# Mutating a minibinder against a DUF3842 protein

The target is a DUF3842 domain-containing protein from Bacillota: MSILVVDGMGGGLGAQIIMQTRNLMPEREIIAAGTNSTATTNMVKAGATKGATGVNAIKVCLRNAECIIGPLGIILADAMLGEITPEIACLIGSATMPKVLVPVSHKDIDIIGLQENLTMSDLIKKAVKKVKEKVEKS

The starting binder has 70 residues: SEEEREEEAYLRIFLAAMLSFMRYLRAKGVPVPELEEMLLKNLRSNFDPEVLAEQEGEIRRFYEDFRRES

Co-folded model of the target and the binder:
């Protein structure tokens, strides 16, 4: 069973998630699934156990995922300038294992409703702590 | 407490993201009861029962709004 990190574009948020996940849970397998090869490469460089790219990789990696984590756009069709294809969003959004969605948008997103001025590092720390809680409770 | 406030804020973010996703699937023809079941499974997977119980009113309003849009 593994922690599945999904990201696109440059993979920067995914890389930060992986670094903090390895720090907090050094024995856990972390699979990086990028929507493009740059994101995958950067996530593997950050310490993912394995990496793969594309919608079919996400589909396969979901089969053994104990928890999914990534920016909230990973369940939003056409997010990340279209890199989150409808099929990718459907696979991740329909999955019923725990999924931790990091709000990457700035504080101006009223729909998300978060009014605190947390840094990205603080949001990722909170998200990774949630991942730890989910994988240790199951 | 601070942890309770943070979890409530995260629940609202989670529901907003799931709403956007559920609207997408509804537009593709997925029946509302199936979408509601999927949301319930996701809520149970991501939140402790105590949190869901405390926020039952907000979750119920979410379901009512989603049904009304149908």
């Amino acid at each position: 069973m593994s922690i599945l990190v999904v990201d696109g574009m440059g993979g920067g948020l995914g890389a930060q998630i992986i670094m903090q996940t390895r720090n907090l849970m050094p024995e856990r397998e972390i699979i990086a699934a990028g929507t493009n090869s740059t994101a995958t490469t950067n996530m593997v460089k950050a310490g993912a156990t394995k990496g793969a790219t594309g919608v079919n990789a996400i589909k396969v990696c979901l089969r053994n995922a104990e928890c999914i984590i990534g920016p909230l756009g990973i369940i939003l069709a056409d997010a990340m300038l279209g890199e989150i294809t409808p099929e990718i969003a459907c696979l991740i959004g329909s999955a019923t294992m725990p999924k931790v969605l990091v709000p990457v948008s700035h504080k101006d997103i009223d729909i998300i409703g978060l009014q605190e001025n947390l840094t990205m590092s603080d949001l990722i720390k909170k998200a990774v702590k949630k991942v730890k809680e989910k994988v240790e409770k199951s | 407490s601070e942890e309770e406030r943070e979890e409530e804020a995260y629940l609202r973010i989670f529901l907003a993201a799931m709403l956007s996703f559920m609207r997408y699937l509804r537009a593709k023809g997925v029946p509302v009861p199936e979408l509601e079941e999927m949301l319930l499974k996701n809520l149970r997977s991501n939140f402790d029962p105590e949190v869901l119980a405390e926020q039952e009113g907000e979750i119920r309003r979410f379901y009512e709004d989603f049904r009304r849009e149908s």

The site on the target includes a helical surface around C90, a loop from A95 to P98, a strand from K99 to L101, a loop around I109 and L114, and a helix bearing K126, K130 and K134. The binder meets it mainly with its first two helices.

All structures and outcomes here come from computation, not experiment. Each trial mutates the template, meaning the best design so far, and is compared with it.

## Trial 1: E3A

E3, near the start of the binder's first helix, has no stable contact with the target. What happens when alanine replaces it?

The rank is essentially unchanged, and the template stays. A3 makes no lasting contact either, so this position probably contributes little to the interface.

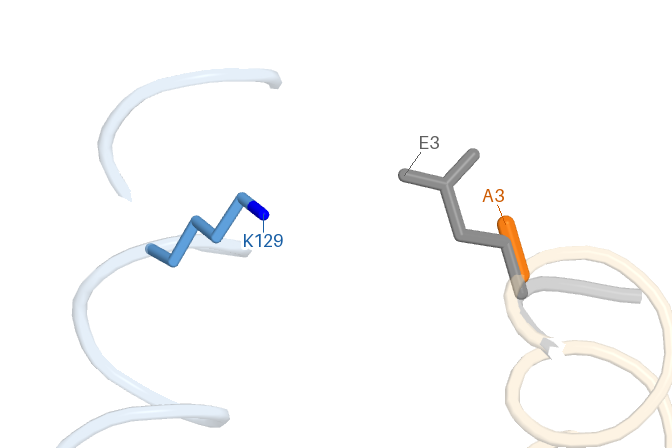
E3A near target K129, with the old side chain in gray, the new one in orange and the target in blue. Each close-up shows one of several predicted models, with close polar atoms joined by dashes; the description keeps to bonds found in a majority of the models.

## Trial 2: F21Y

In the binder's first helix, F21 rests against target C90, G93 and S94. How does the design respond to a hydroxyl on that ring?

It ranks far lower, with no reliable placement on the target. The patch may lack room for the longer side chain, or a partner for its polar tip.

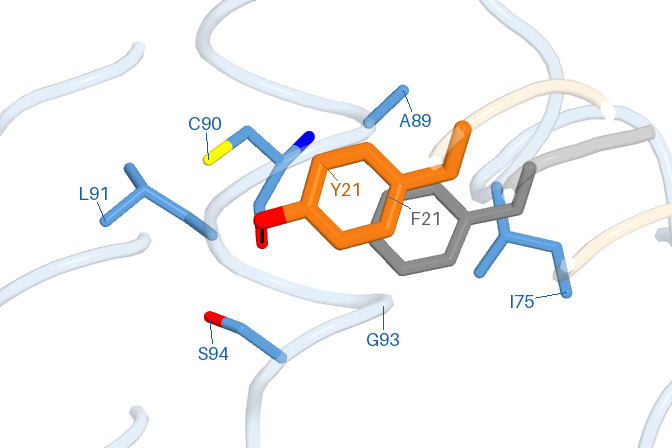
F21Y among target I75, A89, C90, L91, G93 and S94.

## Trial 3: E6P

Binder E6 forms a salt bridge from the first helix to target K126. What does proline do here?

Predicted binding is much weaker, and the binder's position becomes uncertain. Proline removes the charge and cannot donate a helical backbone hydrogen bond. Either loss could be responsible.

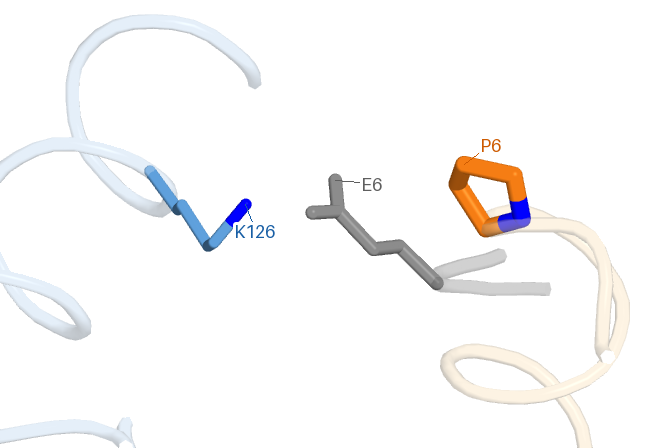
E6P beside target K126.

## Trial 4: Y24I

Farther along that helix, binder Y24 lies against target A77 and P86. How does isoleucine compare?

This variant ranks much lower and has no dependable bound arrangement. Aromatic rings pack well against proline, and a short, branched side chain probably cannot cover the same surface.

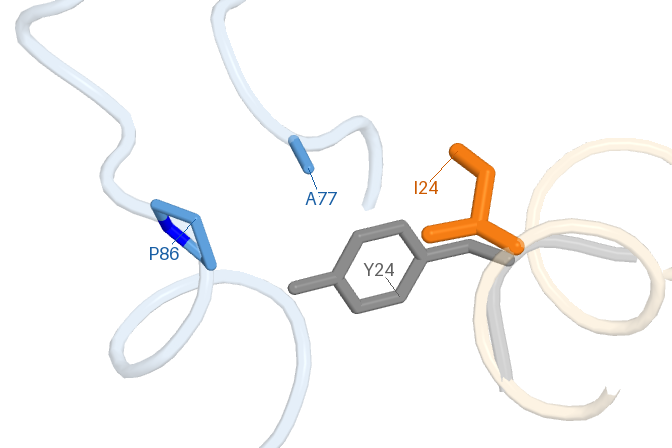
Y24I overlaid on the template's pose, with target A77 and P86.

## Trial 5: A17P

A17, midway along the binder's first helix, only grazes target I75, L76 and L101. What follows from a proline at this spot?

The design falls far down the ranking, and no convincing complex emerges. A mid-helix proline tends to cause a kink, which would displace the contacting residues on either side.

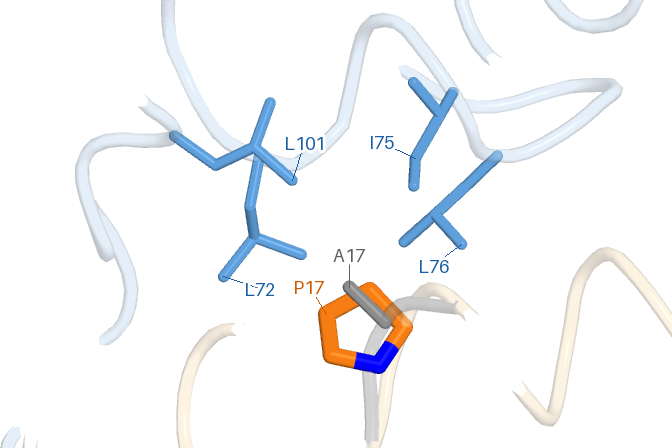
A17P overlaid on the template's pose, with target L72, I75, L76 and L101.

## Trial 6: K41Q

On the binder's second helix, K41 leans on target T96. How does glutamine fare in its place?

Modelled binding weakens sharply, leaving the pose in doubt. Lysine's long stem or its charge may matter, but this modest contact does not explain so large an effect.

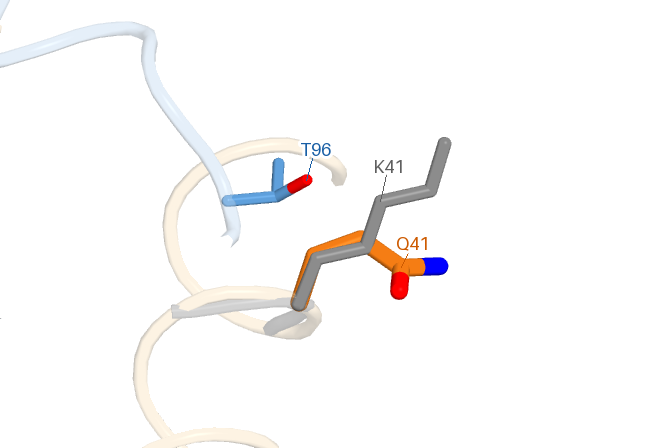
K41Q overlaid on the template's pose, with target T96.

## Trial 7: L25M

L25, in the binder's first helix, just brushes target C90 and S94. What difference does methionine make?

The design ranks higher, and L25M enters the template. M25 packs against target C90. Its longer, unbranched side chain can probably settle onto a surface that leucine hardly reaches.

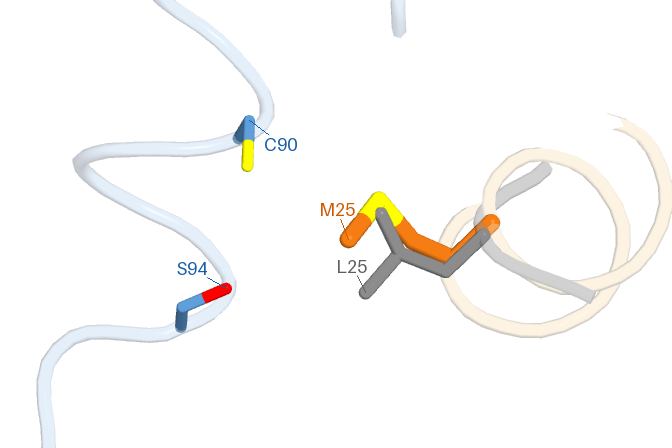
L25M beside target C90 and S94.

## Trial 8: N42Q

From the second helix, binder N42 hydrogen-bonds to target K99 and the backbone of A95. What comes of lengthening it by one carbon?

Predicted binding is far weaker. Q42 keeps those bonds, adds one to the target's M97 backbone and packs against K99. Elsewhere, however, binder F14 loses target K99 and binder K41 loses target T96. The extra length seems to make its contacts at the expense of the surrounding fit.

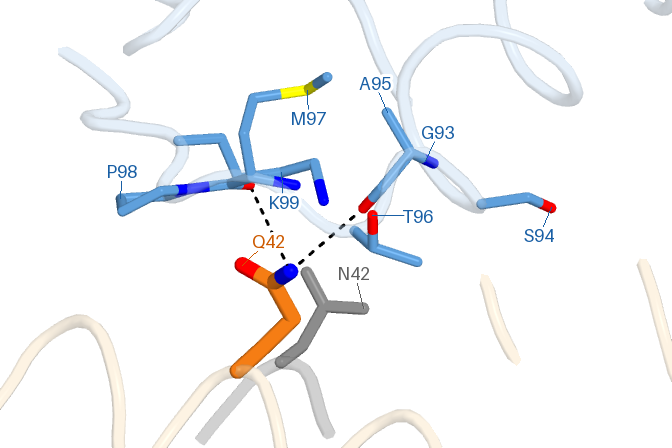
N42Q with target G93 through K99.

## Trial 9: S45I

S45, also in the binder's second helix, hydrogen-bonds to the backbone of target T96 and touches P98. What if it becomes isoleucine?

The two designs rank about level, so the template keeps serine. I45 packs against target T96 and P98, and binder A17 gains contact with target I75. The serine's hydrogen bond disappears, as does the one from binder N42 to target A95. Added packing plausibly offsets the lost bonds.

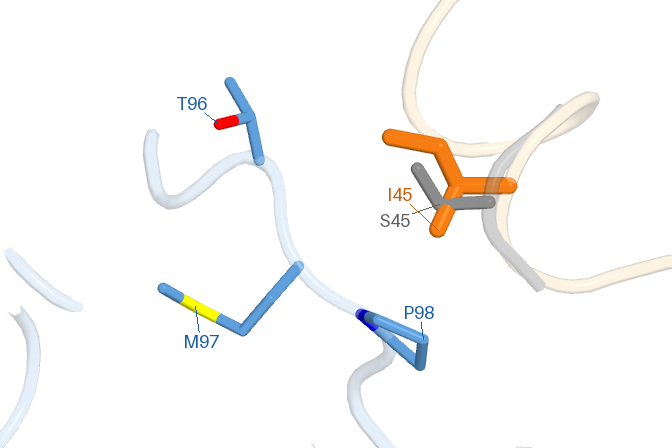
S45I beside target T96, M97 and P98.

## Trial 10: A16L

Binder A16, in the first helix, is only in glancing contact with target I109. Where does leucine leave the design?

It ranks lower. L16 packs against target I109 and binder A17 reaches target L72, but binder I13 loses target I111. Leucine's branched shape may disturb the neighboring fit more than its own contact is worth.

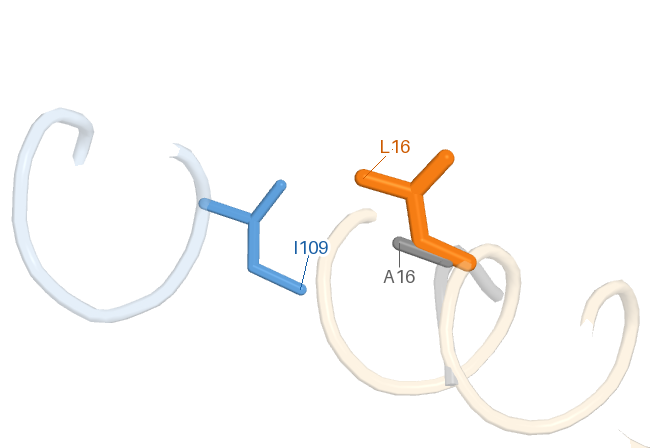
A16L beside target I109.

## Trial 11: N46L

N46, in the binder's second helix, touches target P98 and hydrogen-bonds to the backbone of K99, while its own backbone bonds to target K134. How does the similarly sized leucine perform?

The rank drops steeply, and the binder has no trustworthy placement. Leucine's side chain cannot hydrogen-bond, so it probably leaves the edge of the target's strand without a partner.

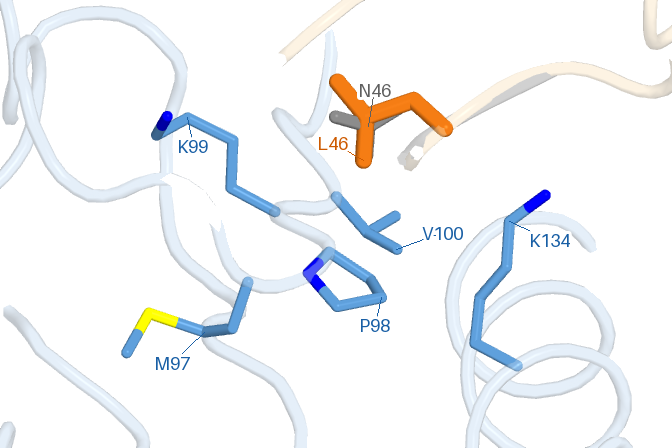
N46L overlaid on the template's pose, with target M97, P98, K99, V100 and K134.

## Trial 12: F21V

In the current template, F21 of the binder's first helix contacts target I75, A89, C90 and G93. What is the effect of valine?

Predicted binding is stronger, and F21V joins L25M in the template. V21 still meets target I75, C90 and G93. Binder I13, A17 and Y24 gain contacts with target L72, I75 and C90 respectively, although binder Y10 loses target K130 and Y24 loses target A77. A compact side chain may let the helix sit more snugly, which would also fit the much lower rank of the bulkier tyrosine.

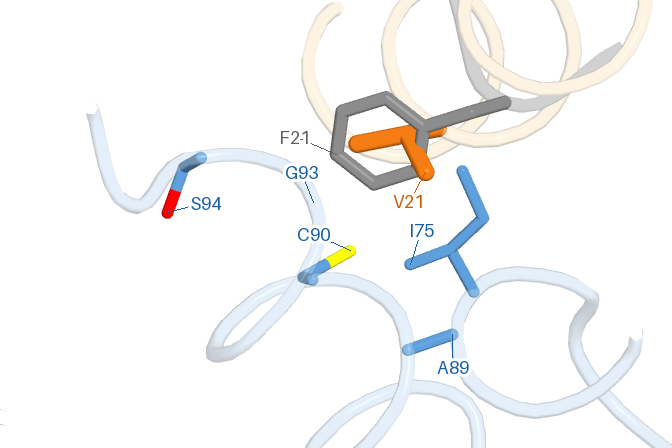
F21V among target I75, A89, C90, G93 and S94.

## Trial 13: E7Y

E7, early in the binder's first helix, forms a salt bridge with target K130. What does swapping its charge for an aromatic ring do?

The variant ranks below the template. Y7 scarcely meets the lysine. The backbone of binder S45 gains a hydrogen bond to target K134, but that apparently does not make up for the missing charge pair.

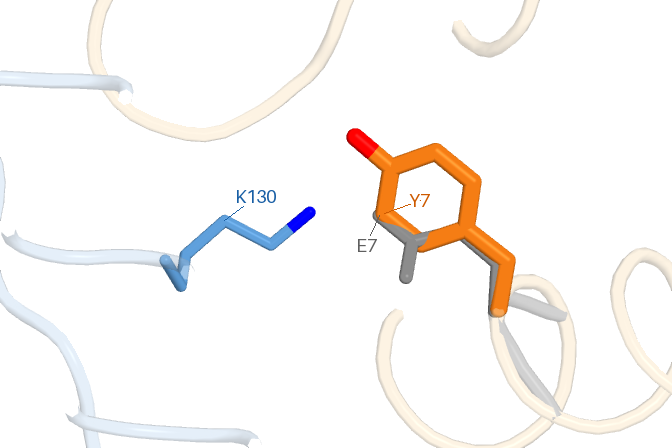
E7Y beside target K130.

## Trial 14: M38Y

Binder M38 reaches from the second helix to target S94. How does tyrosine do there?

Expected binding is much weaker, and the complex cannot be modelled with confidence. Methionine can bend to follow a surface, whereas a broad, rigid ring may crowd it.

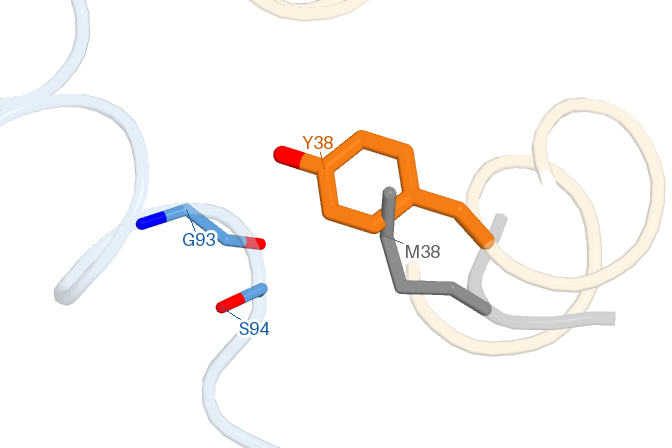
M38Y beside target G93 and S94.

## Trial 15: Y10W

Y10, in the binder's first helix, hydrogen-bonds to the backbone of target L101. What changes with tryptophan?

The design ranks lower. W10 packs against target L101 and P103 but lacks the hydrogen bond. Binder I13, F14 and N46 also lose packing against target L114, L101 and K99 respectively. Tyrosine's hydroxyl probably anchors the helix to the strand in a way the larger ring cannot.

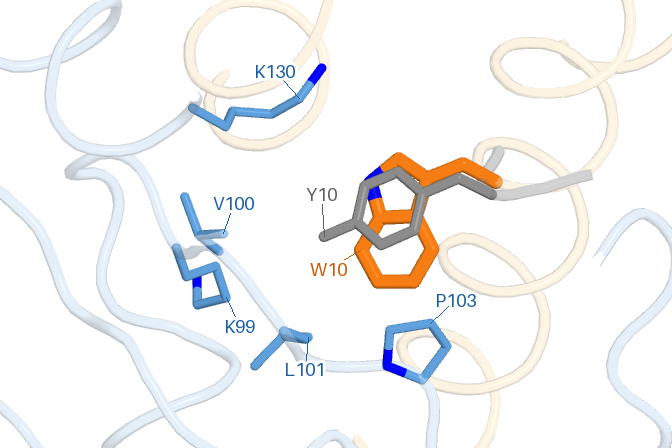
Y10W with target K99, V100, L101, P103 and K130.

## Trial 16: N46E

Binder N46 now packs against target P98 and K99, and hydrogen-bonds as before to K99 and K134. With those lysines nearby, how does glutamate fare?

It ranks far lower. E46 retains hydrogen bonds to both but loses the packing. Binder Y10 regains target K130, while binder F14 loses target L101 and the salt bridge from binder D48 to target K137 breaks. Taken with the leucine result, this suggests the position needs both asparagine's short reach and its neutral, polar amide.

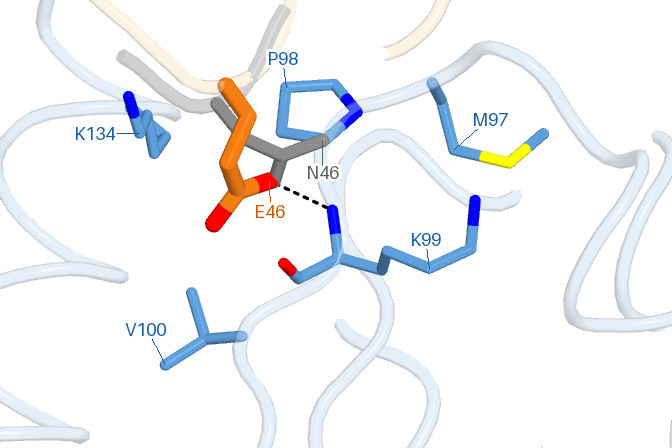
N46E with target M97, P98, K99, V100 and K134.

## Trial 17: A16R

A16, in the binder's first helix, still only skims target I109. What does arginine bring?

Predicted binding hardly changes, and the template keeps alanine. R16 packs against target I109 and hydrogen-bonds to the backbone of D108, while binder A9 and Y10 gain contact with target L114. Arginine's flexible stem may fit more easily than leucine, though the contacts do not explain why no advantage follows.

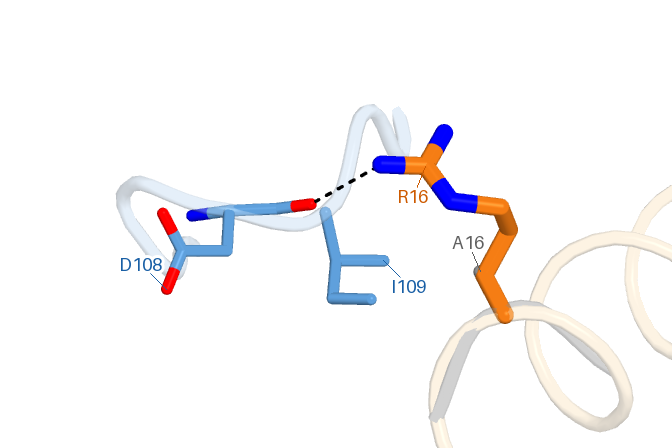
A16R beside target D108 and I109.

## The resulting design

The best design carries L25M and F21V, and it ranks far higher than the starting binder, with a confidently predicted interface.

Its sequence is: SEEEREEEAYLRIFLAAMLSVMRYMRAKGVPVPELEEMLLKNLRSNFDPEVLAEQEGEIRRFYEDFRRES

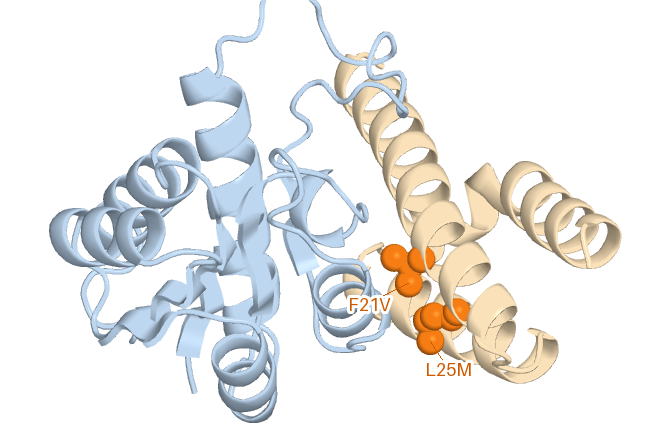
The whole final complex, with the target in pale blue, the binder in pale orange and the mutated side chains as orange spheres.

## What this target wants

On the target's helical patch around I75, C90 and G93, the predictions favor a compact nonpolar residue at binder position 21 and a flexible methionine at 25. They also favor keeping binder Y24 against target P86, M38 against S94 and K41 against T96. Binder I13 and F14 supply further nonpolar packing, though neither is mutated here.

Along the target's A95 to L101 stretch, the predictions favor precisely placed hydrogen bonds from binder Y10, N42 and N46. Toward the rim, they favor keeping binder E6 and E7 opposite target K126 and K130. Binder positions 3, 45 and 16 accept alanine, isoleucine and arginine respectively, without clear gain.

The changes to avoid in the binder are proline in the first helix, tyrosine at 21 or 38, leucine at 16, and longer or nonpolar substitutes for the asparagines. Added contacts alone do not signal stronger predicted binding, especially when neighboring residues lose theirs.